# Editing a minibinder against a NarL/FixJ family response regulator

Our target was a DNA-binding response regulator of the NarL/FixJ family from Nonomuraea, and the sequence we used may cover just one of its domains.

Target sequence: MTAIRVLIADDQADVRGAIMMILNGTDDIEVVGEAGDGEQAVTMARELRPDVVLMDVRMPRLDGVSAAGRLTGVCAVLILTTFATDEDASRARRAGVAGFLLKDTEATALVEAVRAAARGSG

The binder, our first template, was a miniprotein of 64 residues.

Starting sequence: SRPRLRLTVTAPPEYQEIADNAARFIEGAYRRSGMTVAEAVRALEIALRMLLGDKPVEIEPELD

Co-folded model of the target and the binder:
């Protein structure tokens, strides 16, 4: 009944468009906002109170892992990025993110990760 | 007003409907945003890779 509310944080319009297309194909996930940088992501997450933030790592002003650290206790953060090093993964784990995915993941895996993150934020 | 964008996708027959639906969604996103044609094509490419994996697809954009 109640849709999972998602904020997409990525500075690339093409990536946001693709993710919105994928999530639009579900009956239980709603995109409630888009942010183009990490500072905007933190501000909007605090205002909109989404269940999950899909957060790119490499964004201007404030990177996604740093932004995730600022959202501890506010909402679940799921990192979604084009490229990740072992250091990126370690930083994300220390920030307490709900998960870490590459942007070339399959659509079903992305959708299930969003659902899992929403359940864990409960 | 913004020119209309048409994204024609050629996909394997069993995936053609999925590809067409994704194209229609991206066309709508283009119309409602400041997305460039190049960004719309890349958005569709990303979405189809996530949906179809490595299946061959071709995308032809056209502005009216």
């Amino acid at each position: 009944m109640t849709a999972i509310r998602v904020l997409i944080a990525d500075d690339q319009a093409d990536v946001r468009g693709a993710i919105m297309m994928i999530l639009n194909g579900t009956d239980d996930i709603e995109v409630v906002g888009e942010a183009g940088d990490g500072e905007q992501a933190v501000t909007m997450a605090r205002e909109l109170r989404p269940d999950v933030v899909l957060m790119d790592v490499r964004m201007p002003r404030l990177d996604g892992v740093s932004a995730a650290g600022r959202l501890t206790g506010v909402c679940a953060v799921l990192i979604l990025t084009t490229f990740a090093t072992d250091e990126d993964a370690s930083r994300a784990r220390r920030a307490g993110v709900a998960g870490f995915l590459l942007k070339d993941t399959e659509a079903t895996a992305l959708v299930e990760a969003v659902r899992a993150a929403a359940r864990g934020s409960g | 007003s913004r020119p209309r964008l048409r994204l024609t996708v050629t996909a394997p027959p069993e995936y053609q409907e999925i590809a067409d639906n994704a194209a229609r969604f991206i066309e709508g996103a283009y119309r409602r945003s400041g997305m460039t044609v190049a960004e719309a094509v890349r958005a569709l490419e990303i979405a189809l890779r996530m949906l179809l994996g490595d299946k061959p697809v071709e995308i032809e954009p056209e502005l009216d």

The site lay along a target helix running through Asp14, Ala18, Met21 and Asn24, and extended to a neighboring patch around Ala107 and Leu110. Two binder helices covered it, the first contributing Ala22 and Phe25, and the second Arg42, Ala43, Ile46, Ala47, Met50 and Leu51.

Every structure here was predicted, and every verdict on binding was computed from those structures, not measured. A script chose the edits, and each candidate was compared with the template, the best design up to that point.

## 1. F25L

We began on the binder's first helix, where Phe25 rested against the target's Met20, Met21 and Asn24. The edit replaced it with leucine.

The modelled interaction became much weaker, and the template stayed. The candidate had no reliable pose from which to read contacts. Leucine is hydrophobic too, but it is smaller and lacks the flat ring that methionines pack well against, so it probably could not cover the same surface.

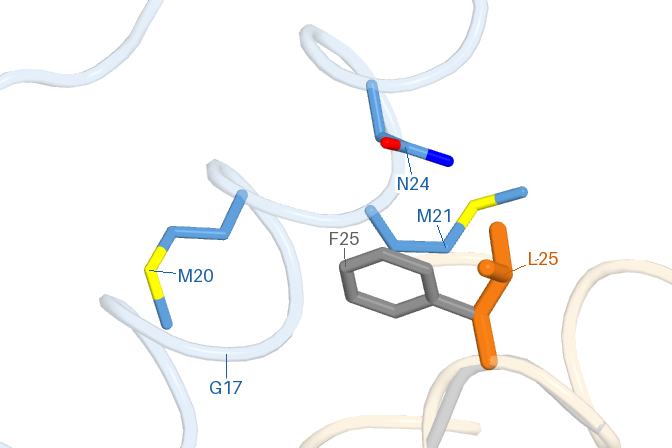
F25L overlaid on the template's pose near the target's Gly17, Met20, Met21 and Asn24, with the old side chain gray, the new one orange and target residues blue. Dashes in these pictures mark polar contacts in a single prediction; some don't hold up in repeat predictions, and the text doesn't count them.

## 2. E17D

Earlier in the same helix, the binder's Glu17 made no lasting contact with the target. This candidate shortened it to aspartate.

The modelled interaction grew stronger, and E17D entered the template. Asp17 kept the negative charge and did not engage the target either, so the contacts offered no explanation.

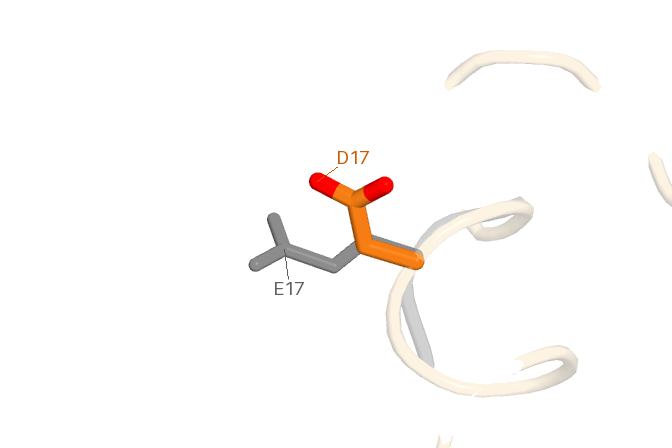
E17D in close-up, with no target residue near enough to draw.

## 3. K55E

Next came a charge reversal, to glutamate, at Lys55, a binder loop residue with no steady partner on the target.

This weakened the modelled interaction, and the lysine was kept. Glu55 found no partner either. A more negative binder might suit this fairly acidic target less well, but that was only a guess.

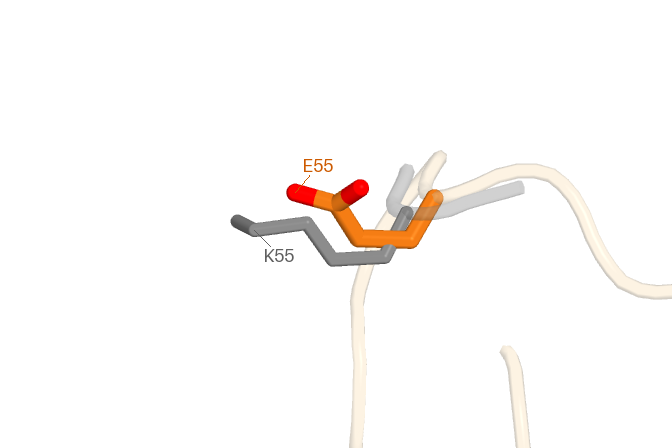
K55E in close-up, with no target residue within drawing range.

## 4. F25L

With Asp17 now in place, the script again put leucine at the binder's Phe25, whose ring lay on the target's Met20, Met21 and Asn24.

Once more the modelled interaction was far weaker, and the edit was dropped. No trustworthy pose emerged. Seeing this on two templates supported the inference that the methionine patch needed more than leucine could supply.

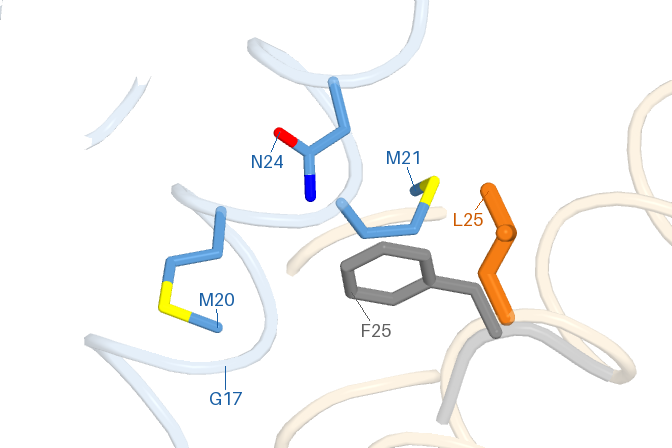
F25L beside the target's Gly17, Met20, Met21 and Asn24.

## 5. I18A and F25Y

This candidate carried two edits in the binder's first helix. Ile18, which had no regular target contact, became alanine, and Phe25, against the target's Met20, Met21 and Asn24, became tyrosine.

Together they gave a weaker modelled interaction, so neither was retained. Tyr25 preserved the ring's contacts and added a hydrogen bond to Asn24, while Ala18 stayed clear of the target. Elsewhere, the binder's Ala47 lost its contact with the target's Met21. The hydroxyl might have shifted the fit, or the smaller residue at 18 might have loosened the binder's own packing, and we could not separate the two. A new hydrogen bond, then, did not guarantee a better design.

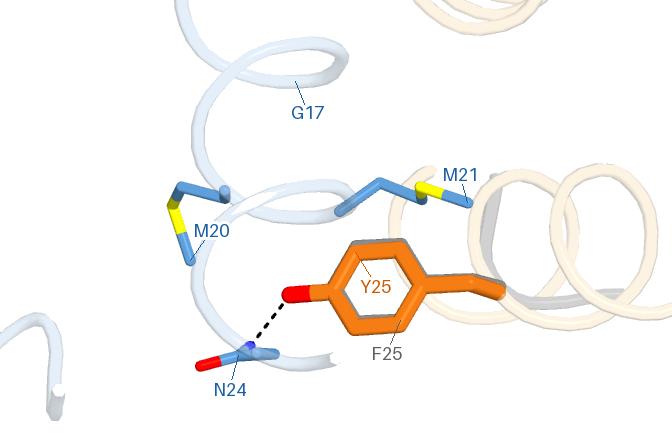
F25Y beside the target's Gly17, Met20, Met21 and Asn24.

## 6. L52I

On the binder's second helix, Leu52 followed Met50 and Leu51 but had no steady target contact of its own. It was exchanged for its isomer, isoleucine.

The result was a stronger modelled interaction, and L52I joined E17D in the template. Ile52 also stayed off the target. Its different branching might have adjusted how the helix presented its neighbors, although no contact demonstrated that.

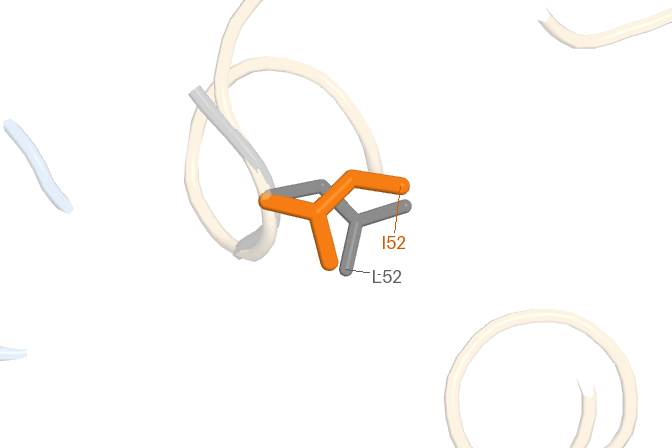
L52I in close-up, with no target residue close enough to show.

## 7. L51K

One position back, the binder's Leu51 nestled against the target's Ile22 and Ala107. Here the edit introduced lysine.

The modelled interaction weakened sharply, and leucine stayed. Lys51 lost both partners and leaned on the target's Met21 instead. Ile22 and Ala107 have nonpolar side chains that cannot compensate a charge, so lysine likely turned away and gave up the hydrophobic packing.

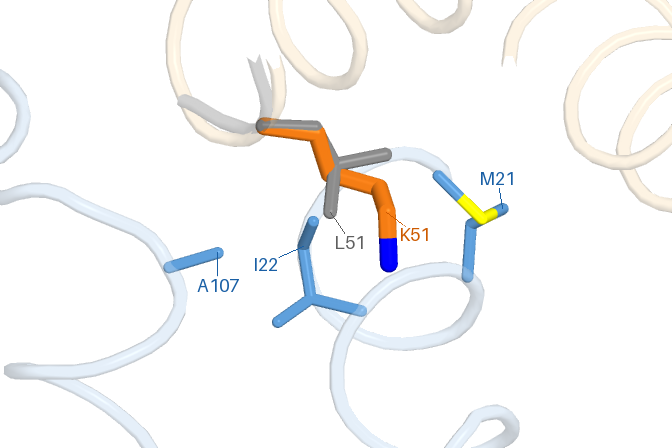
L51K with the target's Met21, Ile22 and Ala107.

## 8. A22K

Back on the first helix, the binder's small Ala22 touched the target's Met21. This candidate made it a lysine.

A much weaker modelled interaction followed, and the template was unchanged. The complex could not be placed with confidence. Alanine probably allowed a close approach to Met21, which a long, charged side chain would obstruct.

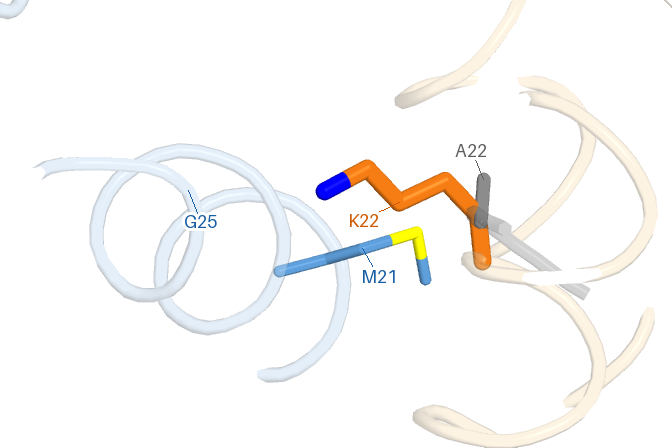
A22K near the target's Met21 and Gly25.

## 9. K55E and E62R

Two opposite charge reversals came together here, Lys55 to glutamate in a binder loop and Glu62 to arginine in its second strand. Neither original residue consistently touched the target.

The modelled interaction came out weaker, and both edits were discarded. The new residues made no steady contacts to account for it. The result resembled K55E alone, but since the pair preserved net charge, overall charge looked like an insufficient explanation.

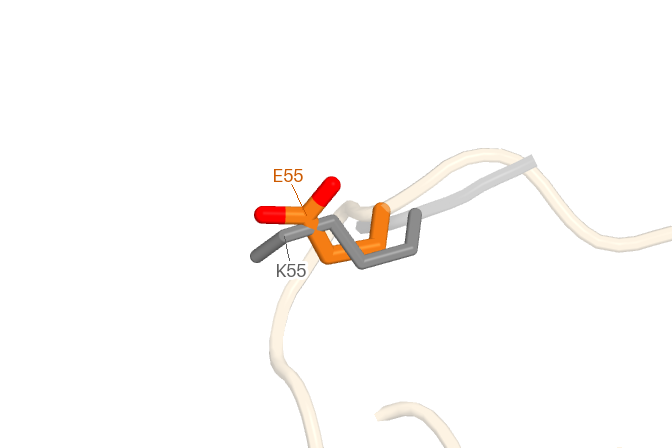
K55E in close-up, with no target residue near enough to appear.

## 10. A43Y

The binder's Ala43, on the second helix, sat against the target's Asp14 and Gly17. The edit enlarged it to tyrosine.

This left the modelled interaction far weaker, and alanine was retained. There was no dependable pose to inspect. Because glycine has no side chain, the two helices could come very close here, and a tyrosine ring most likely had no room between them.

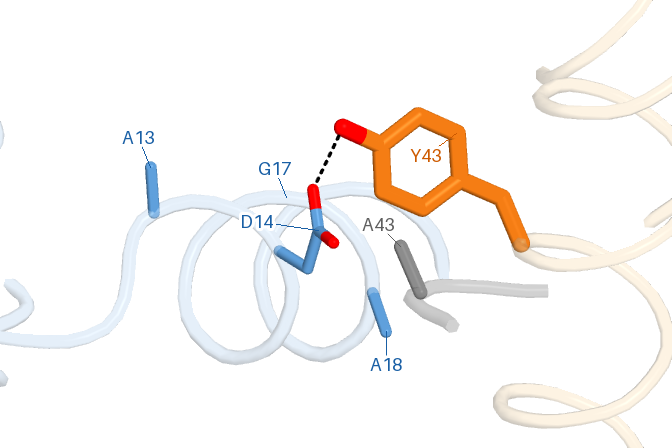
A43Y among the target's Ala13, Asp14, Gly17 and Ala18.

## 11. E27A and A29E

On the binder's first helix, Glu27 became alanine and Ala29 became glutamate. Neither had been in steady contact with the target.

The modelled interaction strengthened, and both edits joined Asp17 and Ile52 in the template. Ala27 remained out of contact, but Glu29 reached the target's Met20. It also came near the like charge of Glu34, on a target strand, while the binder's Arg32 gained a salt bridge to that same Glu34. The extra packing and the ion pair might have outweighed the repulsion, though neither edit could be credited alone.

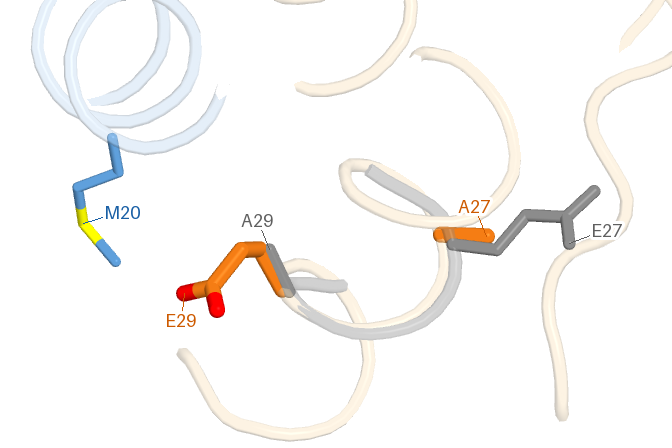
A29E and E27A, with the target's Met20.

## 12. R2P and K55E

This candidate changed two binder loop residues, Arg2 to proline and Lys55 to glutamate. Both lacked a steady target contact.

The modelled interaction was essentially unchanged, so the template stood. Neither replacement engaged the target. K55E had appeared in two weaker candidates, so either proline offset it or its cost depended on the template. The contacts could not tell us which.

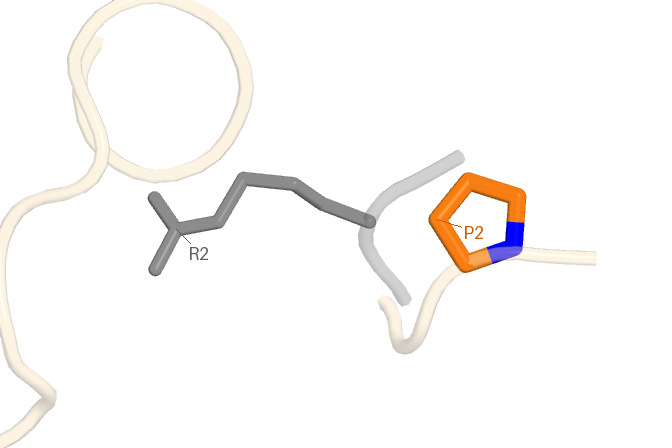
R2P in close-up, with no target residue in drawing range.

## 13. A22F

We returned to the binder's Ala22, against the target's Met21, this time with phenylalanine.

The modelled interaction got weaker, and alanine stayed. Phe22 touched both Met21 and Ile22 on the target. The binder's Ile26 gained contacts with the target's Gly17 and Met21, and its Ala47 reached Ile22, but its Leu51 lost hold of Ile22 and Ala107. The ring seemed to have rearranged the interface at Leu51's expense. Taken with A22K, this suggested that bulk was unwelcome at position 22, whether charged or hydrophobic.

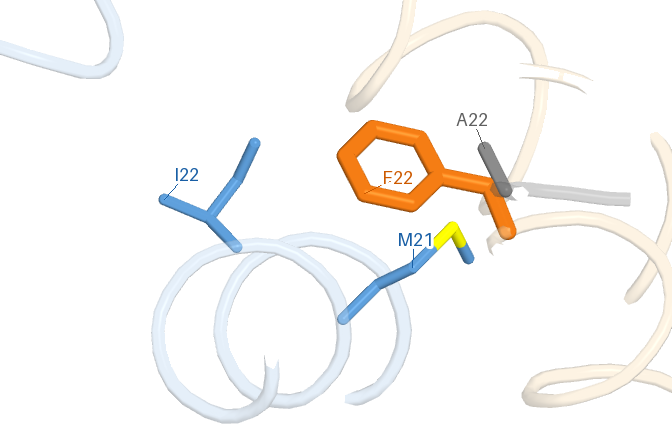
A22F with the target's Met21 and Ile22.

## 14. R24E

The binder's Arg24, next to Phe25 on the first helix, had no persistent target contact. Its charge was reversed with glutamate.

The modelled interaction held about level, and the edit was not adopted. Glu24 stayed off the target, but the salt bridge from the binder's Arg32 to the target's Glu34 disappeared. Losing it at no evident cost suggested that this bridge was not a main support.

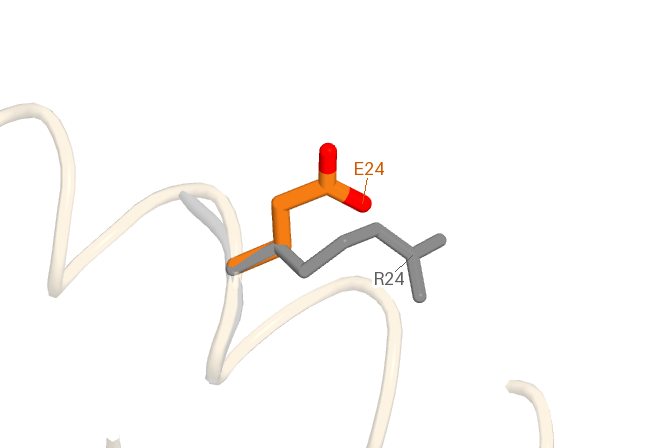
R24E in close-up, with no target residue close enough to draw.

## 15. A38D

On the binder's second helix, Ala38, which made no steady contact with the target, became aspartate.

We saw no real change in the modelled interaction and kept the template. Asp38 did not engage the target, so the added charge presumably sat harmlessly in solvent.

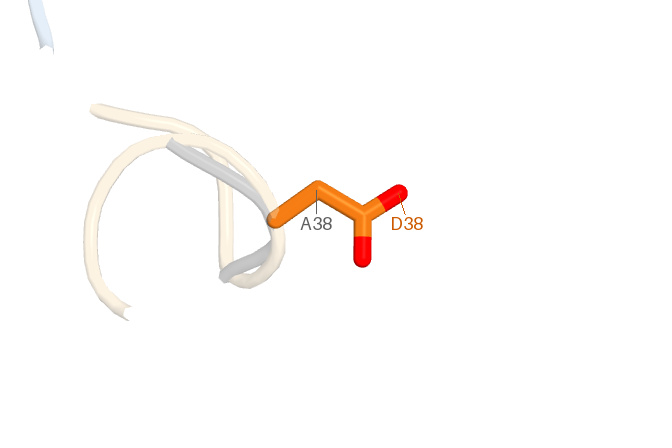
A38D in close-up, with no target residue near enough to show.

## 16. R24E and E60R

Here the binder's Arg24 became glutamate, and Glu60, in its second strand, became arginine. Neither had a regular partner on the target.

Modelled strength stayed much the same, and neither edit was carried forward. Both new side chains remained out of contact, consistent with surface positions that tolerated either charge.

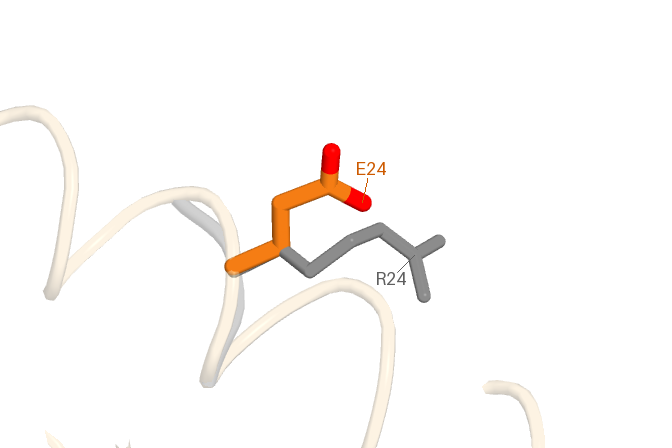
R24E in close-up, with no target residue close enough to appear.

## 17. R2P

This candidate put proline alone at Arg2, a loop residue near the binder's amino terminus with no steady target contact.

The modelled interaction was about as strong as before, and arginine stayed. Pro2 made no steady contact either. Its lack of effect here gave little support to the idea that it had offset K55E earlier.

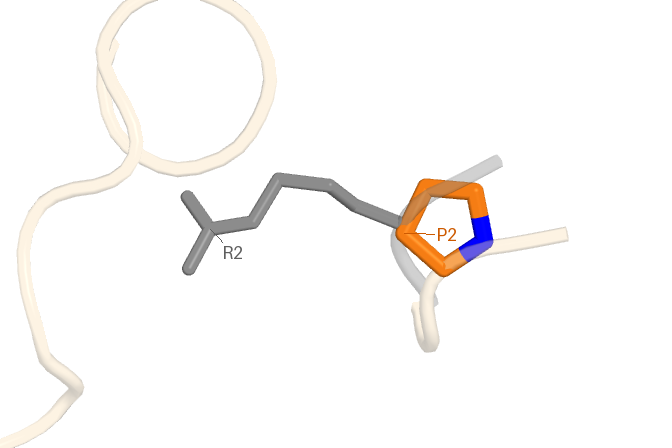
R2P in close-up, with no target residue near enough to draw.

## The best design and what the target wants

The best design was candidate 11, carrying E17D, E27A, A29E and L52I. Its interface was confidently predicted, and its modelled interaction was much stronger than the starting design's.

Final sequence: SRPRLRLTVTAPPEYQDIADNAARFIAGEYRRSGMTVAEAVRALEIALRMLIGDKPVEIEPELD

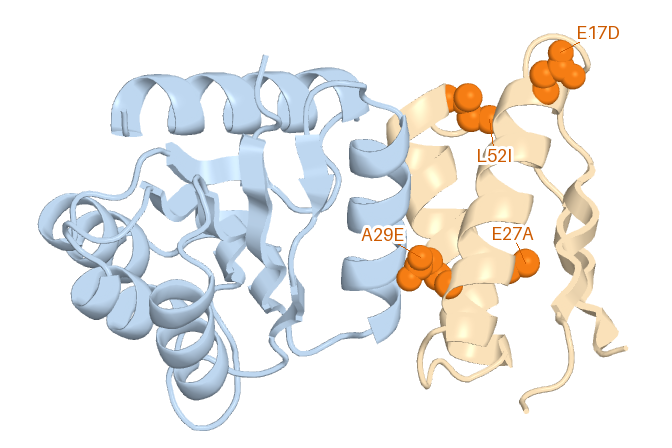
The whole final complex, with the target pale blue, the binder pale orange and side chains that differ from the start as orange spheres.

The predictions favored a close, largely hydrophobic fit. On the binder, that meant phenylalanine at 25 over the target's Met20, Met21 and Asn24, and a nonpolar leucine at 51 against Ile22 and Ala107. It also meant small residues where the helices approached, with Ala22 on the target's Met21 and Ala43 on Asp14 and Gly17.

Other binder residues carried the interface but were never edited. Arg42 formed a salt bridge with the target's Asp14, Ile46 covered Asp14, Val15 and Ala18, and Ala47 met Ala18 and Met21. Met50 lay against Ile22, Thr105, Ala107 and Leu110, with a backbone hydrogen bond to Ala107.

Around that core, the predictions favored the binder's Asp17 and Ile52, for reasons the contacts did not reveal, and Ala27 with Glu29 as a pair. Lysine was the safer choice at 55. What they disfavored most clearly was trading the ring at 25 for leucine, putting lysine at 51, or crowding positions 22 and 43 with large side chains.